# Redesigning an antibody Fv against antibiotic biosynthesis monooxygenase

Our target is antibiotic biosynthesis monooxygenase from Gammaproteobacteria.

Target sequence: MIVIIATMKVKEGSGPEFESVMSELADAVRKDEPGNIQYTINLTSDGDYVILEKYKDQAAVQAHQKATHFKTSFPKLSQHLDGPPKIQFLKEVY

Starting Fv, numbered sequentially along each chain: VH: QVQLQESGPGLVAPSQSLSITCTVSGFSLTLYIINWVRQPPGKGLEWLGMILPDGTTSYNSALKSRLSISKDNSKSQVFLKMNSLHTDDTARYYCARSEDLLMLYWGQGTTLTVSS VL: DIVLTQSPASLSASVGETVTITCRASGNIGLELAWYQQKQGKSPQLLVYYASRLADGVPSRFSGSGSGTQYSLKINSLQPEDFGSYYCQHSEIFTATFGGGTKLEIK

Nothing here comes from the bench: all structures and all effects on binding are a model's predictions.

## Variant 1

We begin with heavy-chain tyrosine 32 to isoleucine and light-chain leucine 31 to proline. The tyrosine grazes target Lys86 and Ile87, while the leucine rests on Pro75.

The pair is predicted to be neutral, so the starting design remains our reference. The Fv shifts, the proline meets target Phe74, and the isoleucine finds no lasting partner. Contacts gained and lost elsewhere may roughly cancel.

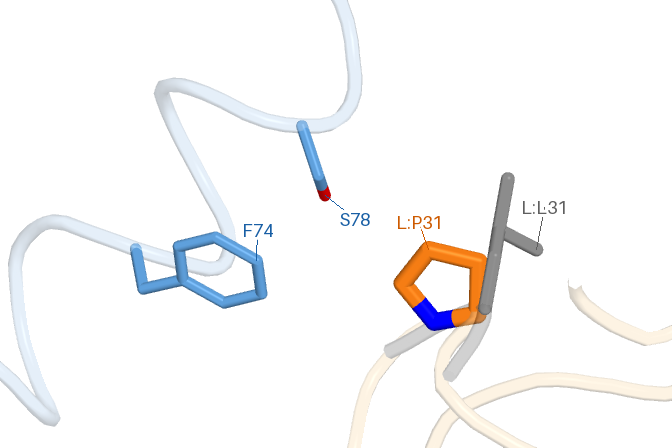
Light-chain leucine 31 to proline near target Phe74 and Ser78, with the old side chain gray, the new one orange and target residues blue. Only one of the repeated predictions is pictured each time, with dashes for its possible hydrogen bonds; the description keeps to bonds found in a majority of the models.

## Variant 2

Next come light-chain glutamate 32 to threonine and tyrosine 50 to methionine, in CDR-L1 and CDR-L2. Both original residues touch target Phe74, and the tyrosine also covers Ser78 and Pro85.

Predicted affinity falls. The model cannot place this Fv reliably, so we have no new contacts to inspect. A flexible methionine may substitute poorly for a flat ring, though the threonine could also be responsible.

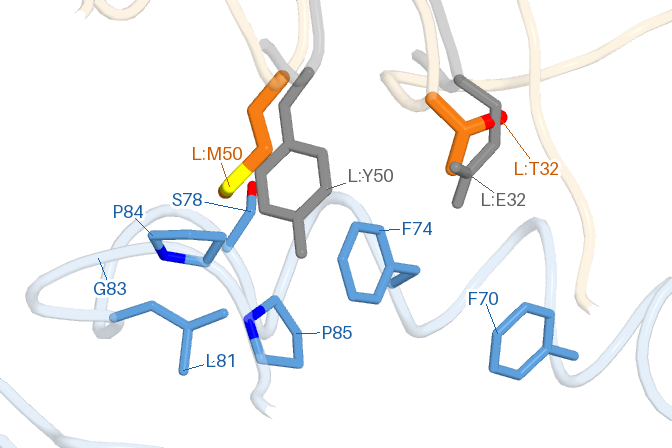
Light-chain glutamate 32 to threonine and tyrosine 50 to methionine, near target Phe74, Ser78 and Pro85.

## Variant 3

Now take heavy-chain leucine 31 to phenylalanine with light-chain tyrosine 50 to lysine. The leucine skims the target strand around Ile87 and Phe89; the tyrosine lies against Phe74, Ser78 and Pro85.

By the model, this variant is less likely to bind, and its position is uncertain. Lysine would bring a charge to a largely nonpolar patch, which is one possible cause.

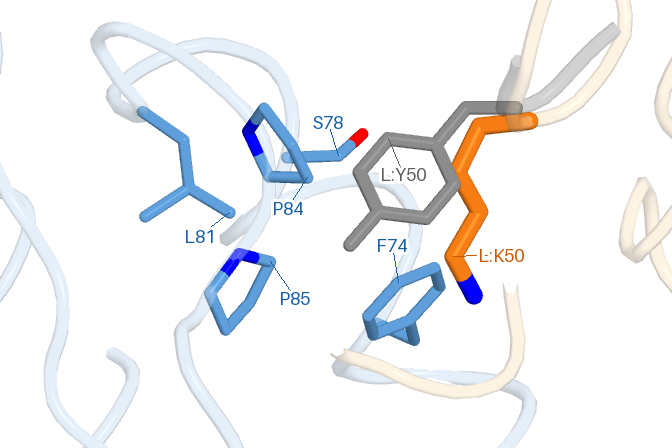
Light-chain tyrosine 50 to lysine, beside target Phe74, Ser78 and Pro85.

## Variant 4

In CDR-L3, we try light-chain glutamate 92 to phenylalanine and threonine 95 to serine. The glutamate brushes target Gln65 and Lys66, and the threonine makes no consistent contact.

The modelled interface improves, and this becomes the reference. Yet the phenylalanine only grazes Gln65, and the serine has no steady partner, so their contacts don't explain the gain. The Fv does shift, bringing light-chain Tyr50 onto target Gly83 and Pro84.

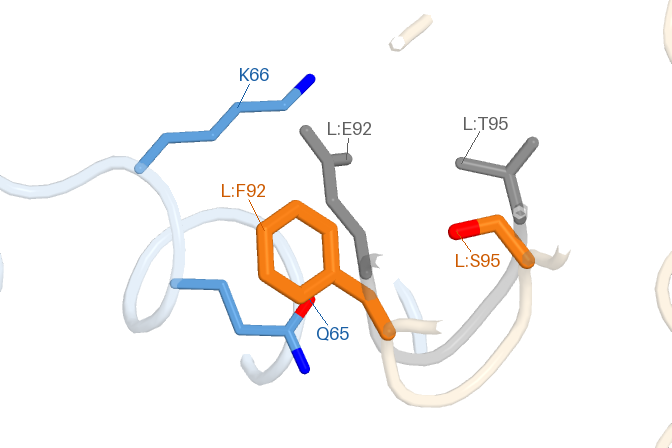
Light-chain glutamate 92 to phenylalanine and threonine 95 to serine, with target Gln65 and Lys66.

## Variant 5

Here we have heavy-chain aspartate 100 to phenylalanine and light-chain glycine 30 to lysine. The aspartate, in CDR-H3, lies against target Lys86 and hydrogen-bonds to the backbone of Ile87. The glycine just reaches Phe74.

Predicted affinity falls sharply, and no dependable binding geometry emerges. A phenylalanine side chain cannot make that hydrogen bond, and lysine may be too large for the glycine's place.

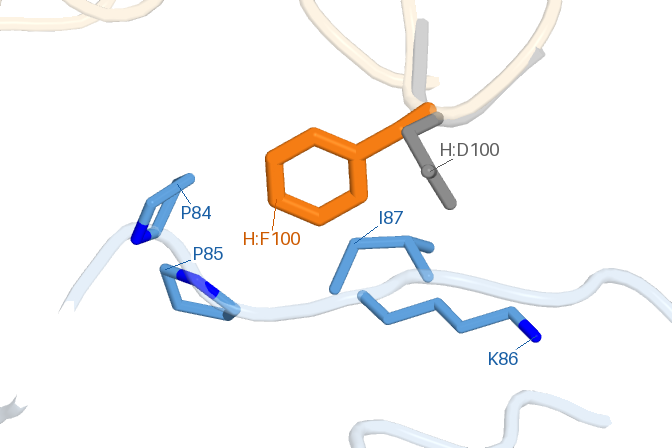
Heavy-chain aspartate 100 to phenylalanine, next to target Lys86 and Ile87.

## Variant 6

Consider heavy-chain leucine 101 to methionine and light-chain phenylalanine 92 to leucine. The old leucine has no regular partner, and the phenylalanine touches target Gln65 only lightly.

Predicted affinity holds about level, and we keep the reference. The new leucine settles against Gln65, while the methionine stays unengaged. Light-chain position 92 apparently does not need an aromatic ring.

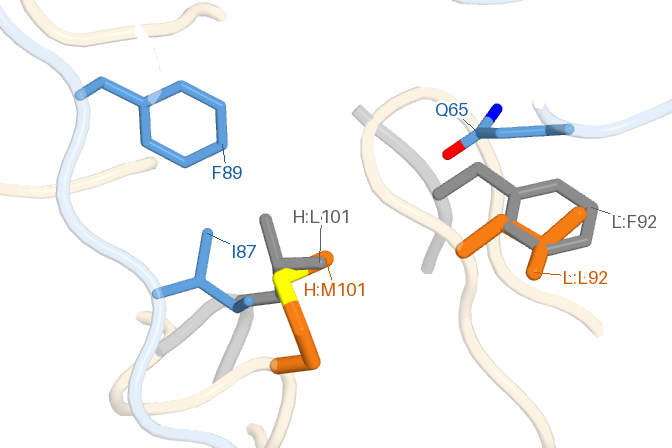
Light-chain phenylalanine 92 to leucine and heavy-chain leucine 101 to methionine, with target Gln65, Ile87 and Phe89.

## Variant 7

This variant combines heavy-chain aspartate 100 to leucine with light-chain tyrosine 50 to leucine. The aspartate contacts target Lys86 and the Ile87 backbone; the tyrosine sits on Gly83 and Pro84.

The modelled interaction gets weaker. In a shifted complex, the heavy-chain leucine touches Ile87 without the hydrogen bond, and the light-chain leucine lies on Phe74 and Ser78. Hydrophobic contact alone seems insufficient to replace what is lost.

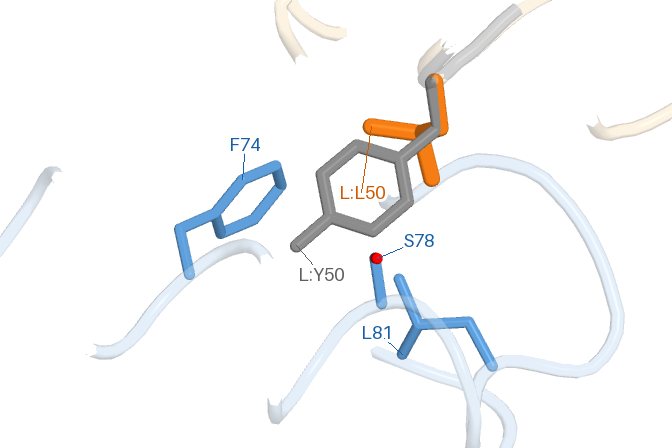
Light-chain tyrosine 50 to leucine, among target Phe74, Ser78 and Leu81.

## Variant 8

We turn to heavy-chain leucine 101 to phenylalanine and light-chain tyrosine 50 to histidine. The leucine has no stable contact, whereas the tyrosine covers target Gly83 and Pro84.

These replacements are predicted to be deleterious, and the model settles on no trustworthy complex. Histidine keeps a ring, but a smaller, more polar one that may cover this loop poorly. We cannot separate its effect from the phenylalanine's.

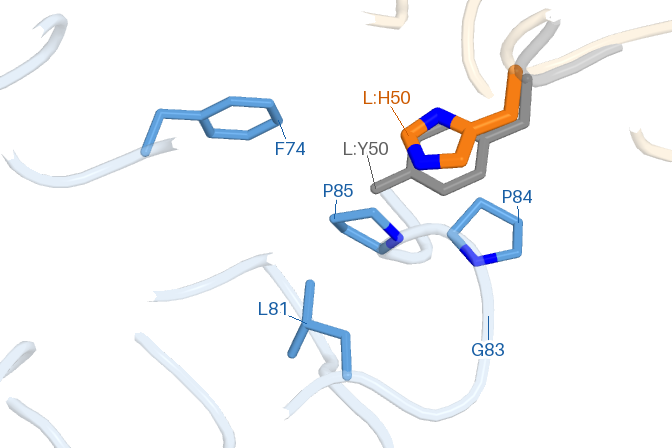
Light-chain tyrosine 50 to histidine, by target Gly83, Pro84 and Pro85.

## Variant 9

In CDR-H1 and CDR-H2, we make heavy-chain threonine 30 to aspartate and aspartate 54 to valine. The threonine has no persistent contact, and the original aspartate rests against target Lys91.

The modelled interaction is about as strong as before, so the reference stands. The new aspartate forms a salt bridge with Lys91 and the valine meets target Ile2, while light-chain Phe94 loses target Gln58. Moving the negative charge may simply be an even trade.

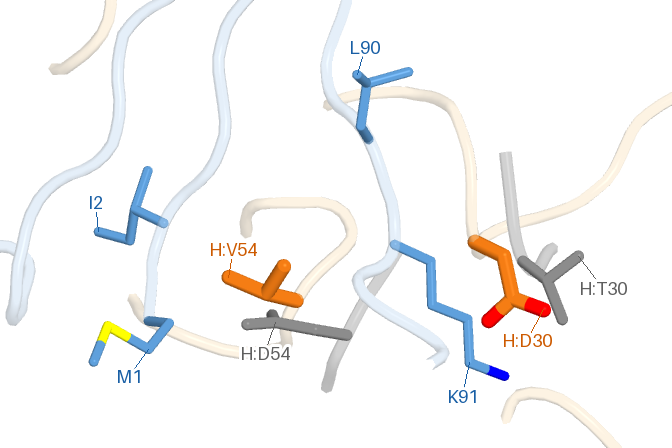
Heavy-chain threonine 30 to aspartate and aspartate 54 to valine, with target Ile2 and Lys91.

## Variant 10

Our next pair is light-chain leucine 31 to tyrosine and tyrosine 50 to arginine. The leucine lacks a steady partner in this reference, and Tyr50 lies on target Gly83 and Pro84.

The model makes binding much less likely and offers no reliable placement. Arginine's charge may suit that loop poorly, and the added bulk in CDR-L1 could contribute.

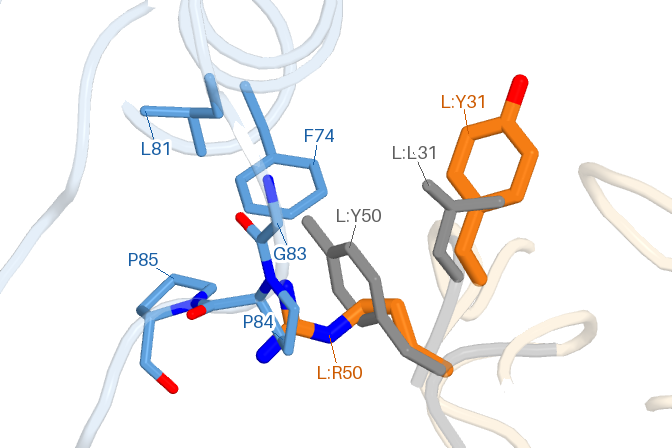
Light-chain leucine 31 to tyrosine and tyrosine 50 to arginine, near target Phe74, Gly83 and Pro84.

## Variant 11

Three replacements come together: heavy-chain threonine 56 to isoleucine, heavy-chain leucine 101 to tyrosine, and light-chain phenylalanine 94 to tryptophan. The threonine skims target Ile2 and Gln58, the leucine is unengaged, and the phenylalanine presses on Gln58 and Val61.

The modelled interface deteriorates. Even so, all three find partners on the target: isoleucine meets Ile2, Gln58 and Val61; tyrosine meets Pro85 and Ile87; tryptophan meets Ile4, Val61, Gln65 and Phe89. The larger ring gives up Gln58, and light-chain Tyr49 loses target Pro84, so the extra bulk may disturb the fit.

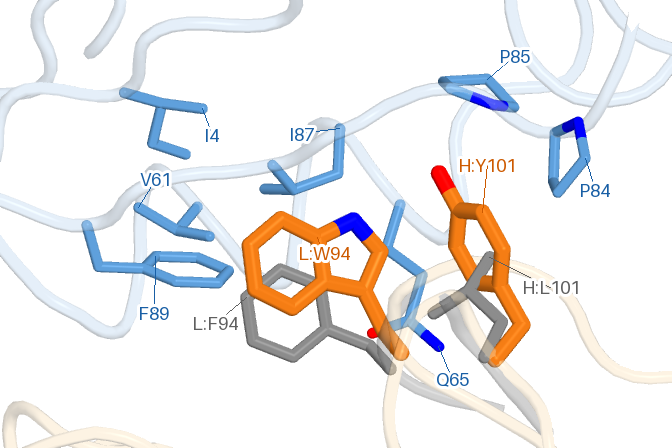
Light-chain phenylalanine 94 to tryptophan and heavy-chain leucine 101 to tyrosine, with target Val61, Gln65, Ile87 and Phe89.

## Variant 12

Now we combine heavy-chain aspartate 54 to glycine, light-chain tyrosine 50 to lysine, and light-chain arginine 53 to tyrosine. The aspartate touches target Lys91, the tyrosine covers Gly83 and Pro84, and the arginine brushes the loop from Asp82 to Pro84.

The set is predicted to be strongly deleterious, leaving the geometry unresolved. A tyrosine three positions along evidently does not rescue this combination, perhaps because it cannot cover the same surface.

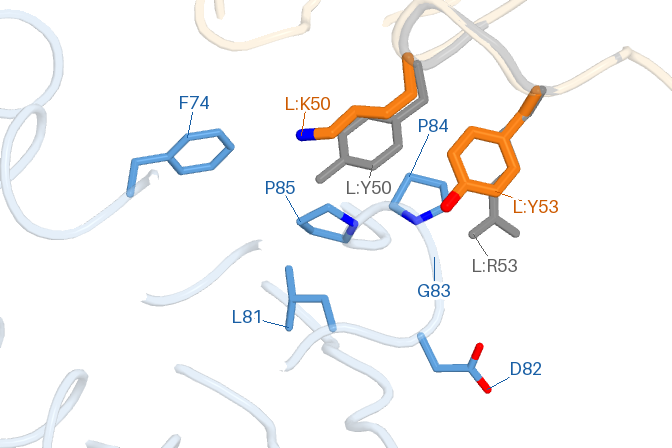
Light-chain tyrosine 50 to lysine and arginine 53 to tyrosine, along target Asp82, Gly83 and Pro84.

## Variant 13

Take heavy-chain leucine 101 to phenylalanine with light-chain phenylalanine 94 to valine. The leucine makes no lasting contact; Phe94 sits against Gln58 and Val61 on a target helix.

Here the modelled interaction gets much weaker, with no convincing arrangement of the partners. Valine may be too short to reach the helix, although the heavy-chain replacement could share the blame.

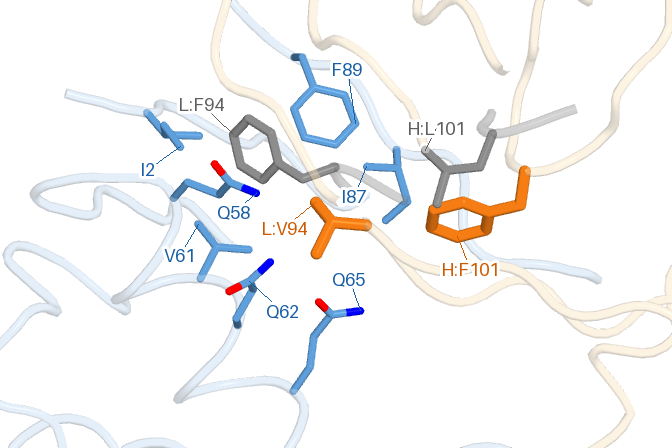
Light-chain phenylalanine 94 to valine and heavy-chain leucine 101 to phenylalanine, with target Gln58, Val61 and Ile87.

## Variant 14

We pair light-chain tyrosine 50 to asparagine with light-chain phenylalanine 94 to leucine. The first ring rests on target Gly83 and Pro84, the second on Gln58 and Val61.

There is a steep fall in predicted affinity, and the Fv cannot be positioned with confidence. Shrinking both side chains probably removes support on two sides of the site at once.

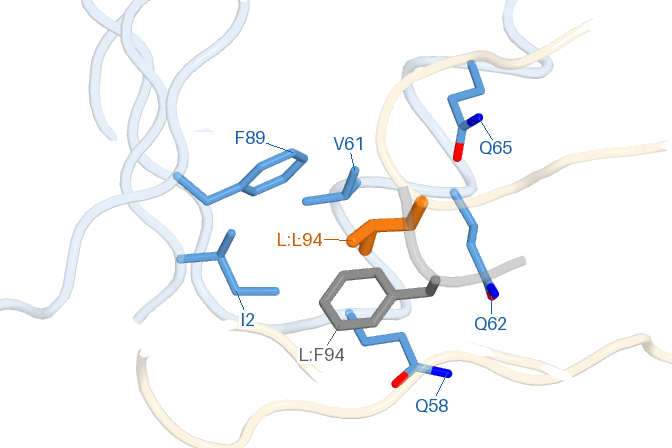
Light-chain phenylalanine 94 to leucine, facing target Gln58, Val61 and Gln62.

## Variant 15

This time we make heavy-chain threonine 56 to isoleucine, light-chain glutamate 32 to leucine, and light-chain isoleucine 93 to tyrosine. The threonine grazes target Ile2 and Gln58, the glutamate has no steady contact, and Ile93 touches Ile4 and Phe89.

Predicted affinity rises, giving us a new reference. The new isoleucine packs against Ile2 and Gln58, and the leucine against Phe74. The tyrosine reaches target Ile4, Val61, His64, Gln65 and Ile87, and hydrogen-bonds to Glu53. A ring with a polar tip plausibly suits this mixed pocket, but any of the three may contribute.

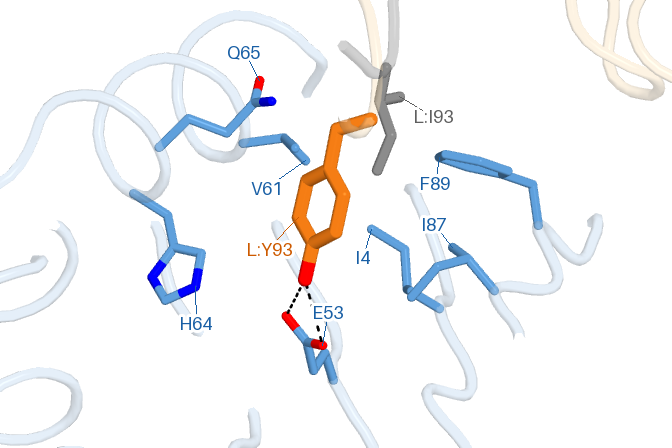
Light-chain isoleucine 93 to tyrosine, among target Ile4, Glu53, Val61, His64, Gln65 and Ile87.

## Variant 16

From there, we try heavy-chain isoleucine 56 to valine and light-chain leucine 32 to lysine. The isoleucine contacts target Ile2 and Gln58, and the leucine contacts Phe74.

Binding becomes far less likely by the model, which finds no secure placement. Valine shortens one hydrophobic contact, while lysine puts a charge by Phe74. The latter looks more disruptive, but neither is tested alone.

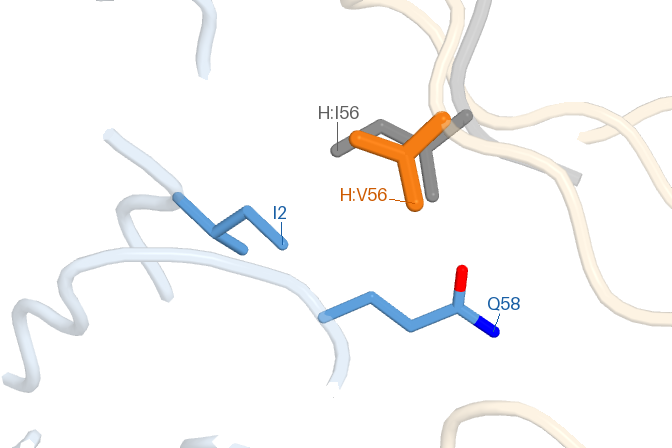
Heavy-chain isoleucine 56 to valine, beside target Ile2 and Gln58.

## Variant 17

Next are light-chain glycine 30 to aspartate and phenylalanine 92 to valine. The glycine skims target Phe74 and Ser78. In this reference, Phe92 lies against target Phe70 and Phe74, and its backbone hydrogen-bonds to Gln65.

The modelled interface deteriorates markedly. The aspartate presses on Phe74, and the valine retains only a glancing contact with Gln65. Heavy-chain contacts with target Gln58 and Ile87 also disappear. An acid against Phe74 may be costly, as may a beta-branched residue in CDR-L3.

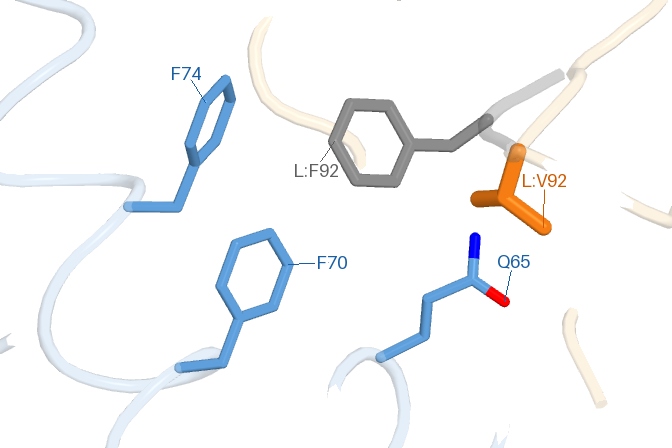
Light-chain phenylalanine 92 to valine, with target Gln65, Phe70 and Phe74.

## Variant 18

We come to heavy-chain leucine 101 to tyrosine and light-chain phenylalanine 92 to glutamate. The leucine now touches target Ile87, while the phenylalanine contacts Phe70, Phe74 and Gln65.

The pair is predicted to be strongly beneficial and becomes the reference. The tyrosine lies on Ile87, and the glutamate only brushes Gln65, which hardly explains so large a gain. Elsewhere, light-chain Gly30 and Tyr50 gain hydrogen bonds to target Ser78, and the backbone of light-chain Tyr93 gains one to Gln65. Although a few contacts are lost, the loops may be better seated overall.

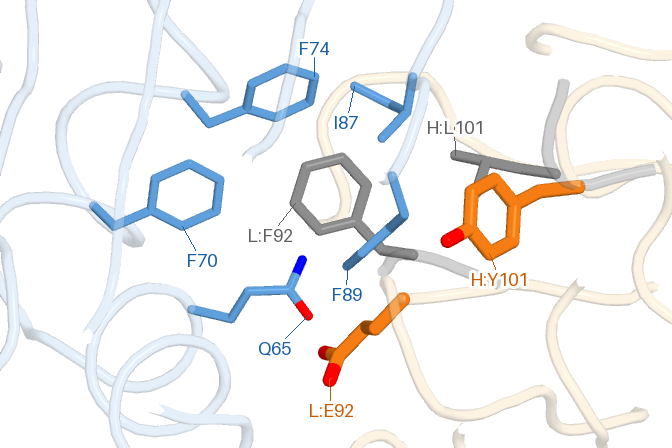
Light-chain phenylalanine 92 to glutamate and heavy-chain leucine 101 to tyrosine, with target Gln65, Phe74 and Ile87.

## What this target wants

Variant 18 is our best design, with a confidently modelled interface and predicted affinity far above the start. It carries heavy-chain Ile56 and Tyr101 and light-chain Leu32, Tyr93 and Ser95; light-chain position 92 is back to its original glutamate.

Final sequence: VH: QVQLQESGPGLVAPSQSLSITCTVSGFSLTLYIINWVRQPPGKGLEWLGMILPDGITSYNSALKSRLSISKDNSKSQVFLKMNSLHTDDTARYYCARSEDYLMLYWGQGTTLTVSS VL: DIVLTQSPASLSASVGETVTITCRASGNIGLLLAWYQQKQGKSPQLLVYYASRLADGVPSRFSGSGSGTQYSLKINSLQPEDFGSYYCQHSEYFSATFGGGTKLEIK

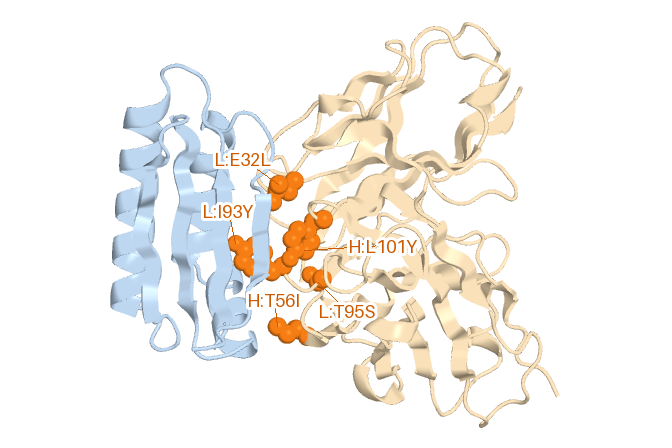
The whole final complex, with the target pale blue, the binder pale orange and side chains that differ from the start as orange spheres.

The predictions favor three light-chain aromatics. Tyr93 fills the pocket lined by target Ile4, Val61, Gln65, Ile87 and Phe89. Phe94 lies along the helix at Gln58, Val61 and Gln62. Tyr50 covers Gly83 and Pro84 and hydrogen-bonds to the Ser78 backbone.

Around them, the model favors hydrophobic partners for hydrophobic surfaces: light-chain Leu32 on target Phe74, heavy-chain Ile56 on Ile2, and heavy-chain Tyr101 on Ile87. Light-chain Arg53 adds a salt bridge to target Asp82. Context matters, since Ile56 and Tyr101 also appear in variant 11, where predicted affinity falls.

Finally, the predictions argue against replacing light-chain Tyr50 or Phe94, making heavy-chain Asp100 hydrophobic, or introducing charges at light-chain positions 30 and 32. Every such variant has weaker modelled binding, though each carries more than one replacement, so these lessons remain inferences.